# A nanobody meets ribosomal protein L29

The target is 50S ribosomal protein L29 from Kanagawavirus, or possibly one domain of it. The site combines its N-terminal tail with neighbouring helices that offer both hydrophobic and acidic side chains.

Target sequence: MQYLTEKQLRNLSVESLDEIRREVGTSIGSAKHSFEQNGAKADYVHQRLLEKYLTKVKAVLTAKRNVLNQ

Starting nanobody: EVQLVESGGGVVQPGGSLRLSCAASGFTISRYVMYWYRQAAGIERELIAYITSSGSTIYVDSVKGRFTISRDNSENTMYLQMNSLRAEDTGLYYCARDREPPRGVFEPNAPLDHWGQGTLVTVSS

This is the structural model for those sequences.
């Protein structure tokens, strides 16, 4: 899955952002499991990159929800 | 060989509908995130929608509620149903496949490398 830029994320609906949040969470779990099974450092780095992306997605989602609730 | 072939573009009036197809070969469509992009003259390609391998669909705000992405796994084909078309929807529409999952790769945003040739949609009165 391609990581979207903040501009791209802002152009998504709340529903789409929430779907991305869930899918990125699943990918984090998969990368973590793969690292636990195989010990590959690349899986750990992948997990960390996904966590950073998840933080960005959550921030945009929160900001978008706050605007809609005003 | 991975191939994507778009079809279904044409000329329609505002408010009209079109259904685009993206026929895939060389891979199983349901195993990849599949994207729809569009490109109007003089601007960059823009993401408009995608469908994940799990079947979740994501739409940009400008098309949400008007466009519906779907796939038929038995035909290995993705679709974009476009309703309530507007002049600003005019452009060349591309489908694209997500790249392979990373295996020891640190580049999560590597450019997509499997694109169709595009199908032209013109919305004019």

All structures and binding outcomes here are computed, not measured. Numbering runs sequentially along each chain rather than following an antibody scheme.

At the start, the binder's CDR1 and CDR3 loops meet the target's tail, while CDR2 lies along the helix carrying target Glu19 and Glu23. Each candidate edits the baseline, meaning the best binder so far, and its edits carry forward only if it becomes the new baseline.

## CDR2 and the acidic helix

Q: Could isoleucine 58 to leucine, with proline 108 to methionine, give a tighter hold?

A: No, the predicted hold is looser. Binder Ile58 rests against target Leu12, Ser16, Glu19 and Ile20, and binder Pro108 against target Tyr3. The candidate cannot be placed reliably, and neither edit can be blamed alone.

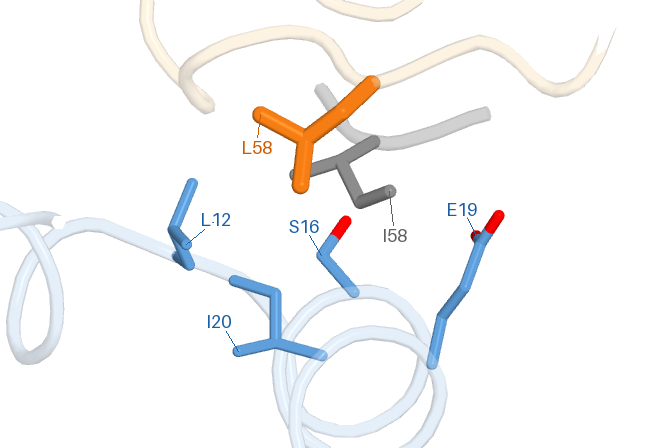
Isoleucine 58 to leucine, with the old side chain gray, the new one orange, and target Leu12, Ser16, Glu19 and Ile20 blue. Here and below, any dashes link polar atoms that lie close in one sampled model; the text goes by what most predictions agree on, which may be fewer bonds.

Q: Would skipping serine 54 to aspartate mean missing a better binder?

A: No, predicted binding declines sharply. Binder Ser54 hydrogen-bonds to target Glu23. Aspartate would put a negative charge beside that acid, so repulsion is plausible, though the new pose is uncertain.

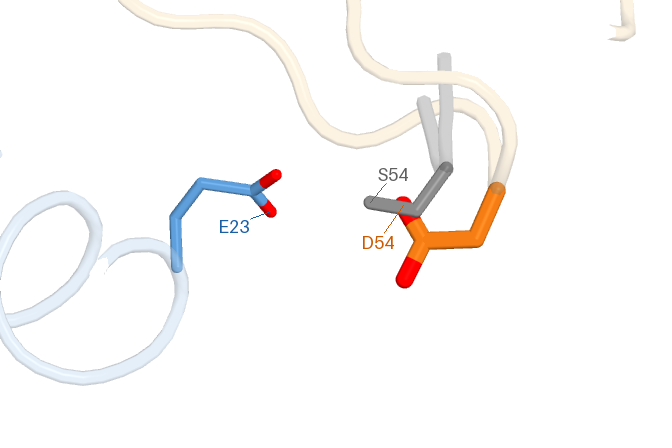
Serine 54 to aspartate, with target Glu23.

## CDR3 and the target's tail

Q: Does proline 102 to aspartate favour binding or disfavour it?

A: It strongly favours predicted binding, and this becomes the baseline. Binder Pro102 has no steady contact, and Asp102 only grazes target Met1. Elsewhere, the backbones of binder Tyr59 and Gly104 gain hydrogen bonds to target Ser13 and Ser27, while binder Tyr35 and Ser54 lose theirs to target Gln2 and Glu23. The benefit is probably indirect, through a reshaped CDR3.

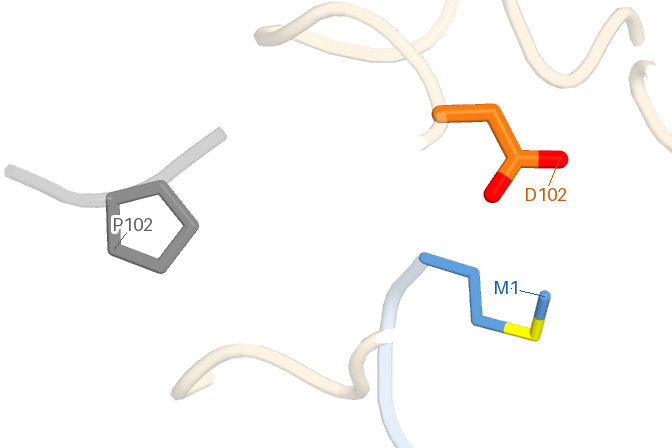
Proline 102 to aspartate near target Met1, with the old binder laid onto the new pose.

Q: What does aspartate 98 to tyrosine do to binding?

A: It greatly weakens predicted binding. Binder Asp98 only brushes target Met1 and Gln2, and no dependable pose emerges with tyrosine. The ring may be too bulky for the base of the loop.

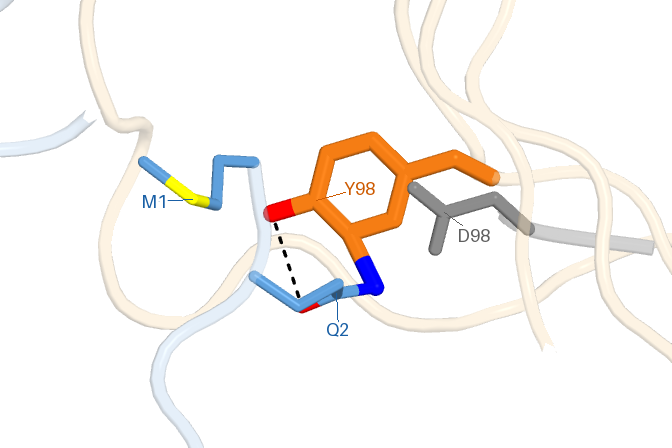
Aspartate 98 to tyrosine, with target Met1 and Gln2.

Q: Does glutamate 107 to threonine sacrifice binding strength?

A: No, computed strength is preserved. Either residue bonds backbone to backbone with target Met1, which may explain the tolerance. Binder Ser56 loses its hydrogen bond to target Glu23 without evident cost.

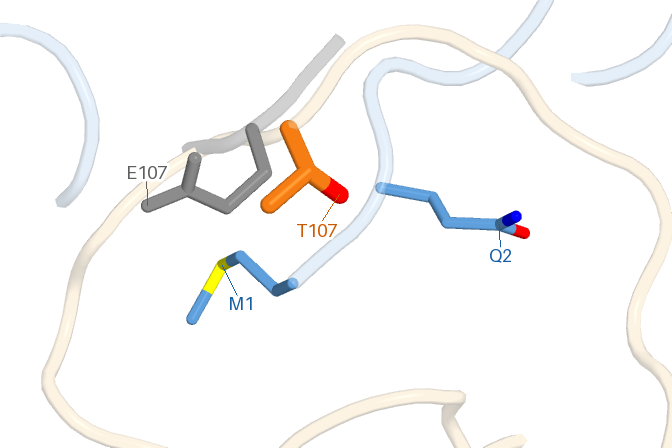
Glutamate 107 to threonine, with target Met1 and Gln2.

Q: Compare valine 105 to leucine plus proline 111 to glycine with the baseline: which binds more tightly?

A: Neither; the predictions look equivalent. Binder residue 105 keeps its backbone bond to target Met1 while shifting its packing from target His46 to Ser27. Binder residue 111 has no lasting contact either way.

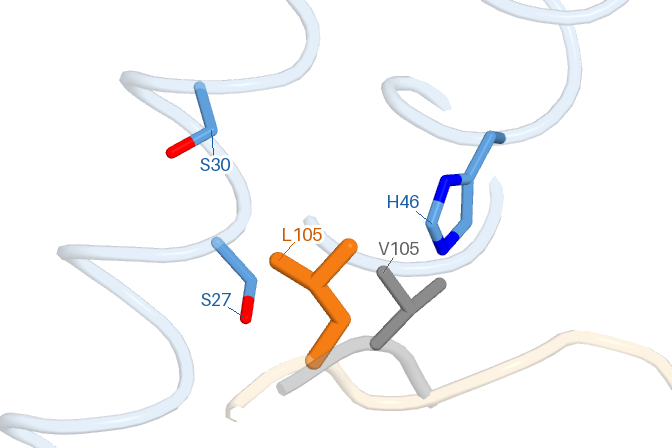
Valine 105 to leucine, with target Ser27, Ser30 and His46.

## Across the helix and tail

Q: Could tyrosine 59 to histidine tighten the hold?

A: No, the modelled hold is far looser, with no trustworthy pose. Binder Tyr59 bonds to target Ser13 and Ser16 through its backbone, so these contacts don't explain the loss. Its ring may support the nanobody's own structure.

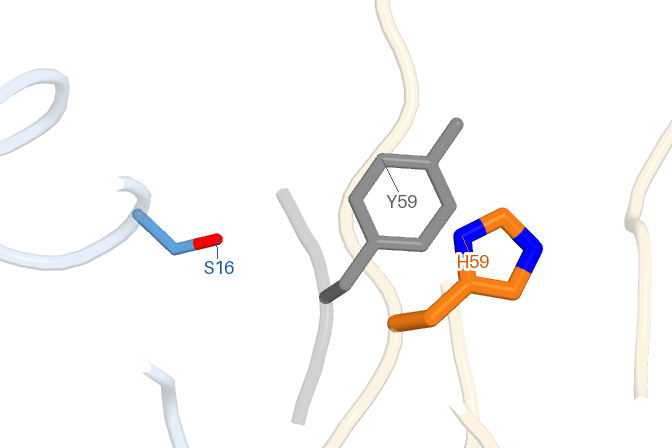
Tyrosine 59 to histidine, with target Ser16.

Q: Would passing over aspartate 98 to isoleucine mean missing a better binder?

A: No, expected binding falls steeply. The light contact with target Met1 and Gln2 gives way to an uncertain pose. As with tyrosine, a larger, more hydrophobic side chain may disturb the loop.

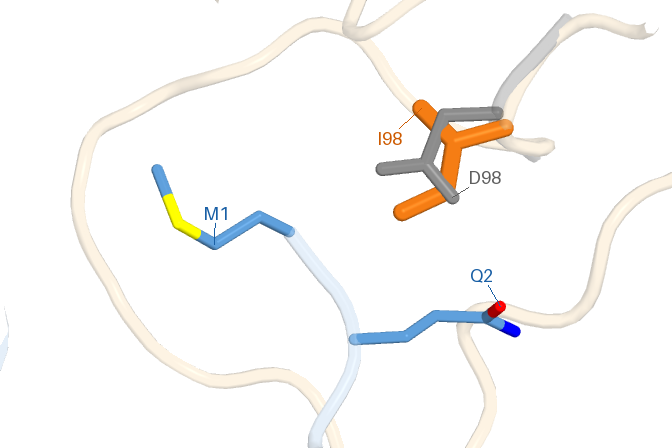
Aspartate 98 to isoleucine near target Met1 and Gln2, with the candidate laid onto the earlier pose.

Q: Does isoleucine 58 to histidine, with phenylalanine 106 to arginine, favour binding or disfavour it?

A: Neither, the prediction suggests. Binder His58 hydrogen-bonds to target Ser16 but gives up target Leu12 and Ile20. Binder Phe106 nestles among target Met1, Tyr3, Glu23, Val24, Leu50 and Tyr53, whereas the arginine bonds through its backbone to target Met1 and His46. New polar contacts may offset the lost packing.

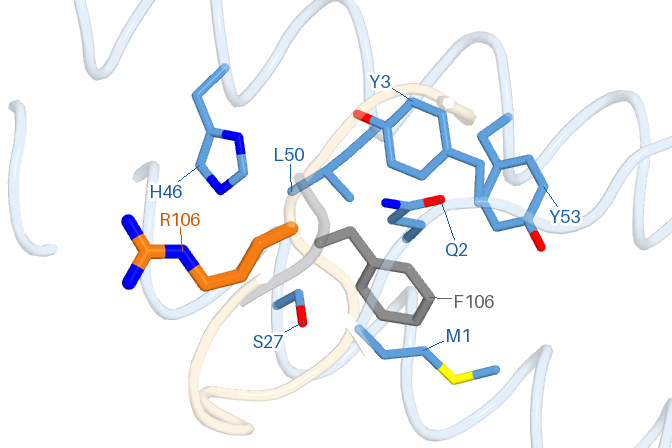
Phenylalanine 106 to arginine, with target residues including Met1, Tyr3, His46, Leu50 and Tyr53.

Q: What do valine 105 to leucine and glutamate 107 to tyrosine do to binding?

A: Nothing notable; predicted binding holds steady. Both positions keep their backbone bonds to target Met1, and binder Tyr107 adds another to target Tyr3. This stretch seems to grip mainly through its backbone.

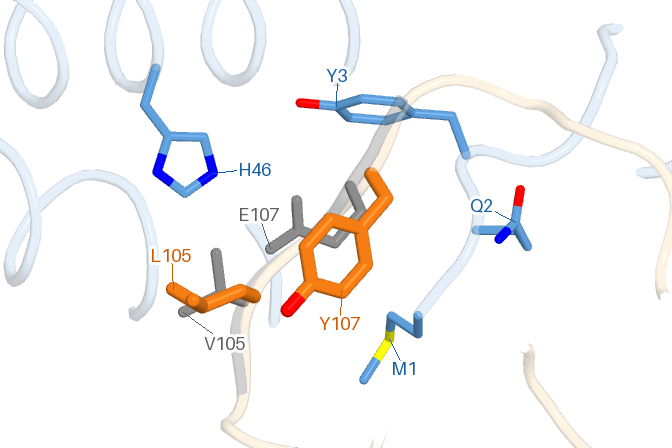
Glutamate 107 to tyrosine and valine 105 to leucine, with target Met1, Gln2, Tyr3 and His46.

Q: Does isoleucine 58 to lysine, with aspartate 98 to asparagine, sacrifice strength?

A: No, modelled strength is about the same. Binder Lys58 loses target Leu12 but forms salt bridges with target Glu19 and Glu23, perhaps an even trade. Binder Asn98, still small and polar, grazes target Gln2.

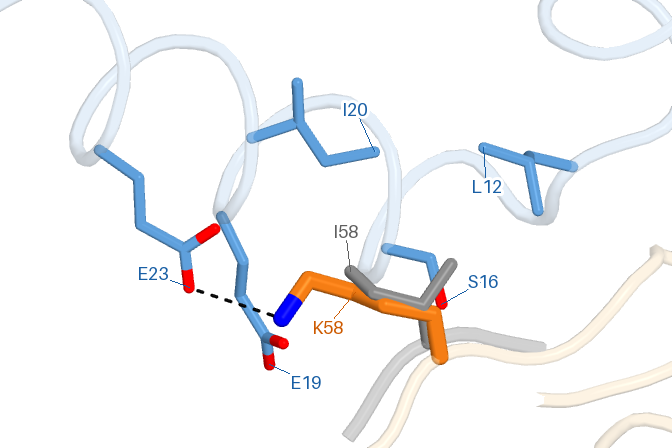
Isoleucine 58 to lysine, with target Leu12, Ser16, Glu19, Ile20 and Glu23.

## CDR3 and CDR1 around the N-terminus

Q: Which binds more tightly, the baseline or phenylalanine 106 to leucine plus leucine 112 to glycine?

A: The baseline, by a wide predicted margin. Of phenylalanine's broad contacts, binder Leu106 keeps only target Tyr3, and binder Gly112 has no side chain to lay against target Gln2. Either loss, or both, could be responsible.

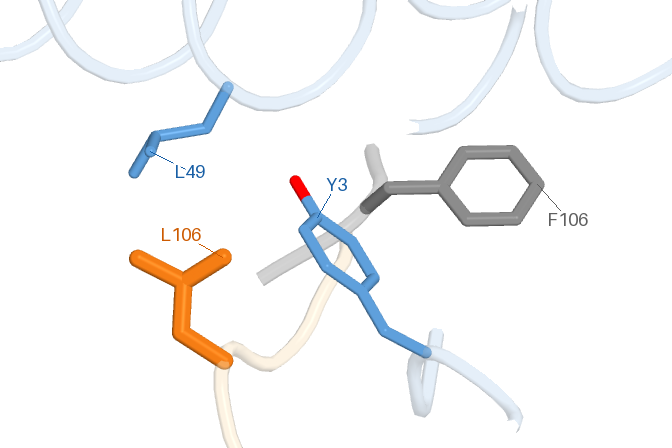
Phenylalanine 106 to leucine near target Tyr3 and Leu49, with the old binder laid onto the new pose.

Q: Could aspartate 102 to glycine give a tighter hold?

A: No, the computed hold is looser. The faint contact with target Met1 disappears, and binder Gly104 and Val105 lose their backbone bonds to target Ser27 and Met1. Some starting contacts return, suggesting that aspartate helps shape the loop beyond simply replacing proline.

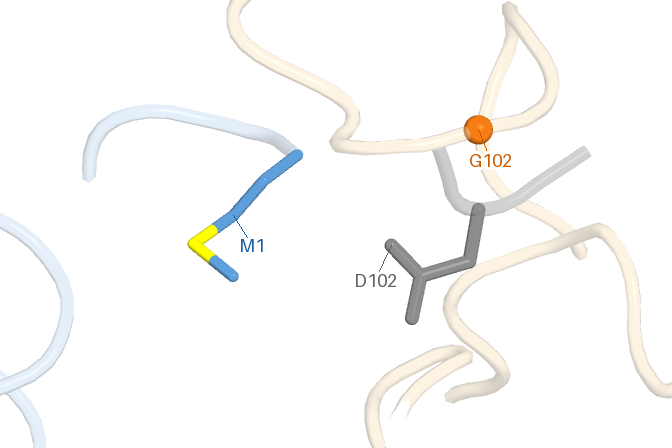
Aspartate 102 to glycine, with target Met1.

Q: Would skipping valine 33 to threonine plus glutamate 107 to threonine mean missing a better binder?

A: Yes, the pair is predicted to bind better and joins Asp102 in the baseline. Binder Thr33 touches target Met1, as valine does. Binder Thr107 keeps its backbone bond to target Met1 and adds hydrogen bonds to the backbone of target Met1 and Tyr3. Thr107 alone is neutral, so the gain may come from Thr33 or from the combination.

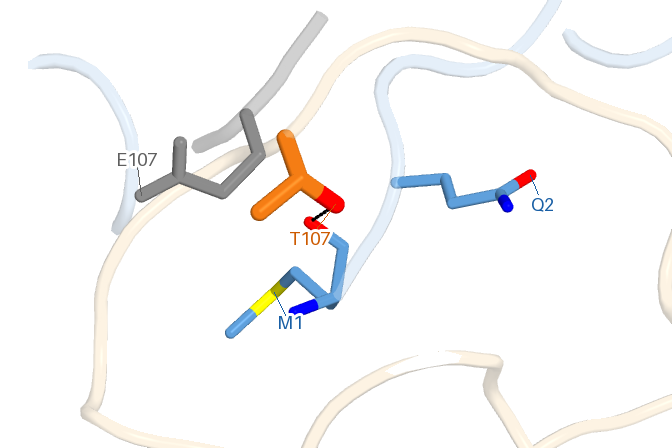
Glutamate 107 to threonine, with target Met1 and Gln2.

Q: Does asparagine 109 to arginine favour binding or disfavour it?

A: It heavily disfavours predicted binding. Binder Asn109 hydrogen-bonds to the backbone of target Tyr3, whereas the longer arginine leans on target Thr5. Binder Thr33 and Thr52 also lose target Met1, suggesting that the tail sits less snugly.

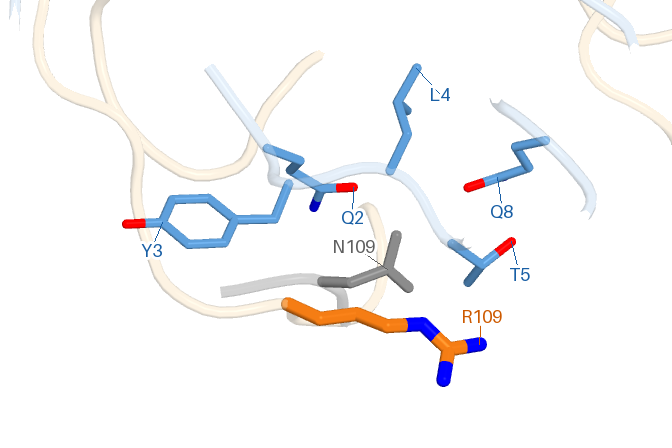
Asparagine 109 to arginine, with target Gln2, Tyr3, Leu4, Thr5 and Gln8.

Q: What does asparagine 109 to aspartate do to binding?

A: It severely weakens computed binding. The bond to target Tyr3 vanishes, leaving binder Asp109 without a steady partner. Aspartate matches asparagine's size but lacks its hydrogen-bond donor, so the amide probably matters.

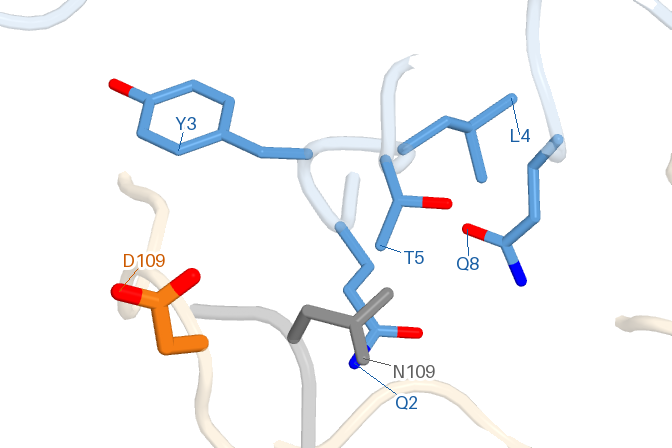
Asparagine 109 to aspartate, with target Gln2, Tyr3, Leu4, Thr5 and Gln8.

Q: Does tyrosine 35 to glutamine, with isoleucine 58 to leucine, sacrifice strength?

A: Yes, much predicted strength is lost. Binder Tyr35 skims target Met1 and Gln2, and binder Ile58 meets target Ser16 and Ile20; the new contacts cannot be assigned reliably. Both candidates containing Leu58 fare poorly, but neither isolates it.

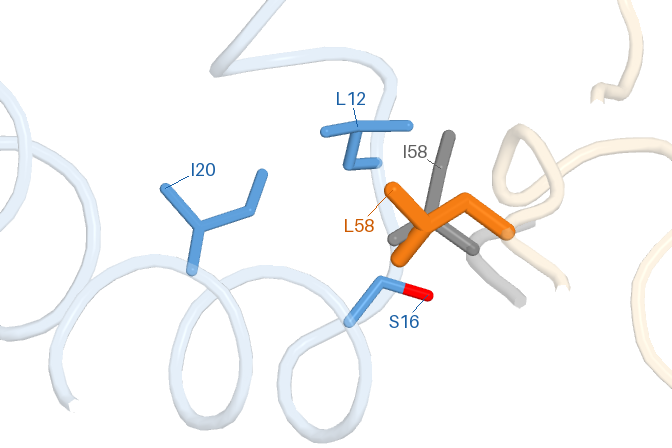
Isoleucine 58 to leucine, with target Leu12, Ser16 and Ile20.

## The whole interface

The best design carries valine 33 to threonine, proline 102 to aspartate and glutamate 107 to threonine. It is predicted to bind far better than the start, with a confidently modelled interface.

Final nanobody: EVQLVESGGGVVQPGGSLRLSCAASGFTISRYTMYWYRQAAGIERELIAYITSSGSTIYVDSVKGRFTISRDNSENTMYLQMNSLRAEDTGLYYCARDREPDRGVFTPNAPLDHWGQGTLVTVSS

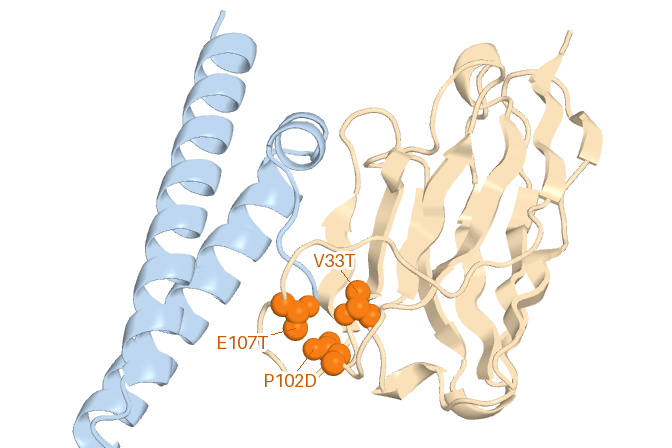
The final complex, with the target pale blue, the binder pale orange and the side chains that differ from the start as orange spheres.

At the target's tail, the predictions favour backbone pairing through binder positions 105 and 107, with threonines at 33 and 107 together. They prefer aspartate at binder 102, apparently for loop shape, asparagine at 109 and a small polar residue at 98. Binder Phe106 covers a largely hydrophobic patch, although arginine is tolerated there alongside His58.

Along the acidic helix, the predictions favour keeping binder Ser54, Ile58 and Tyr59, with histidine or lysine tolerated at 58 in the pairs tried.

They argue against aspartate at binder 54, histidine at 59, bulky hydrophobic residues at 98, proline or glycine at 102, and arginine or aspartate at 109. Leu58 and the Leu106–Gly112 pair also look unfavourable, though that evidence comes only from combined edits.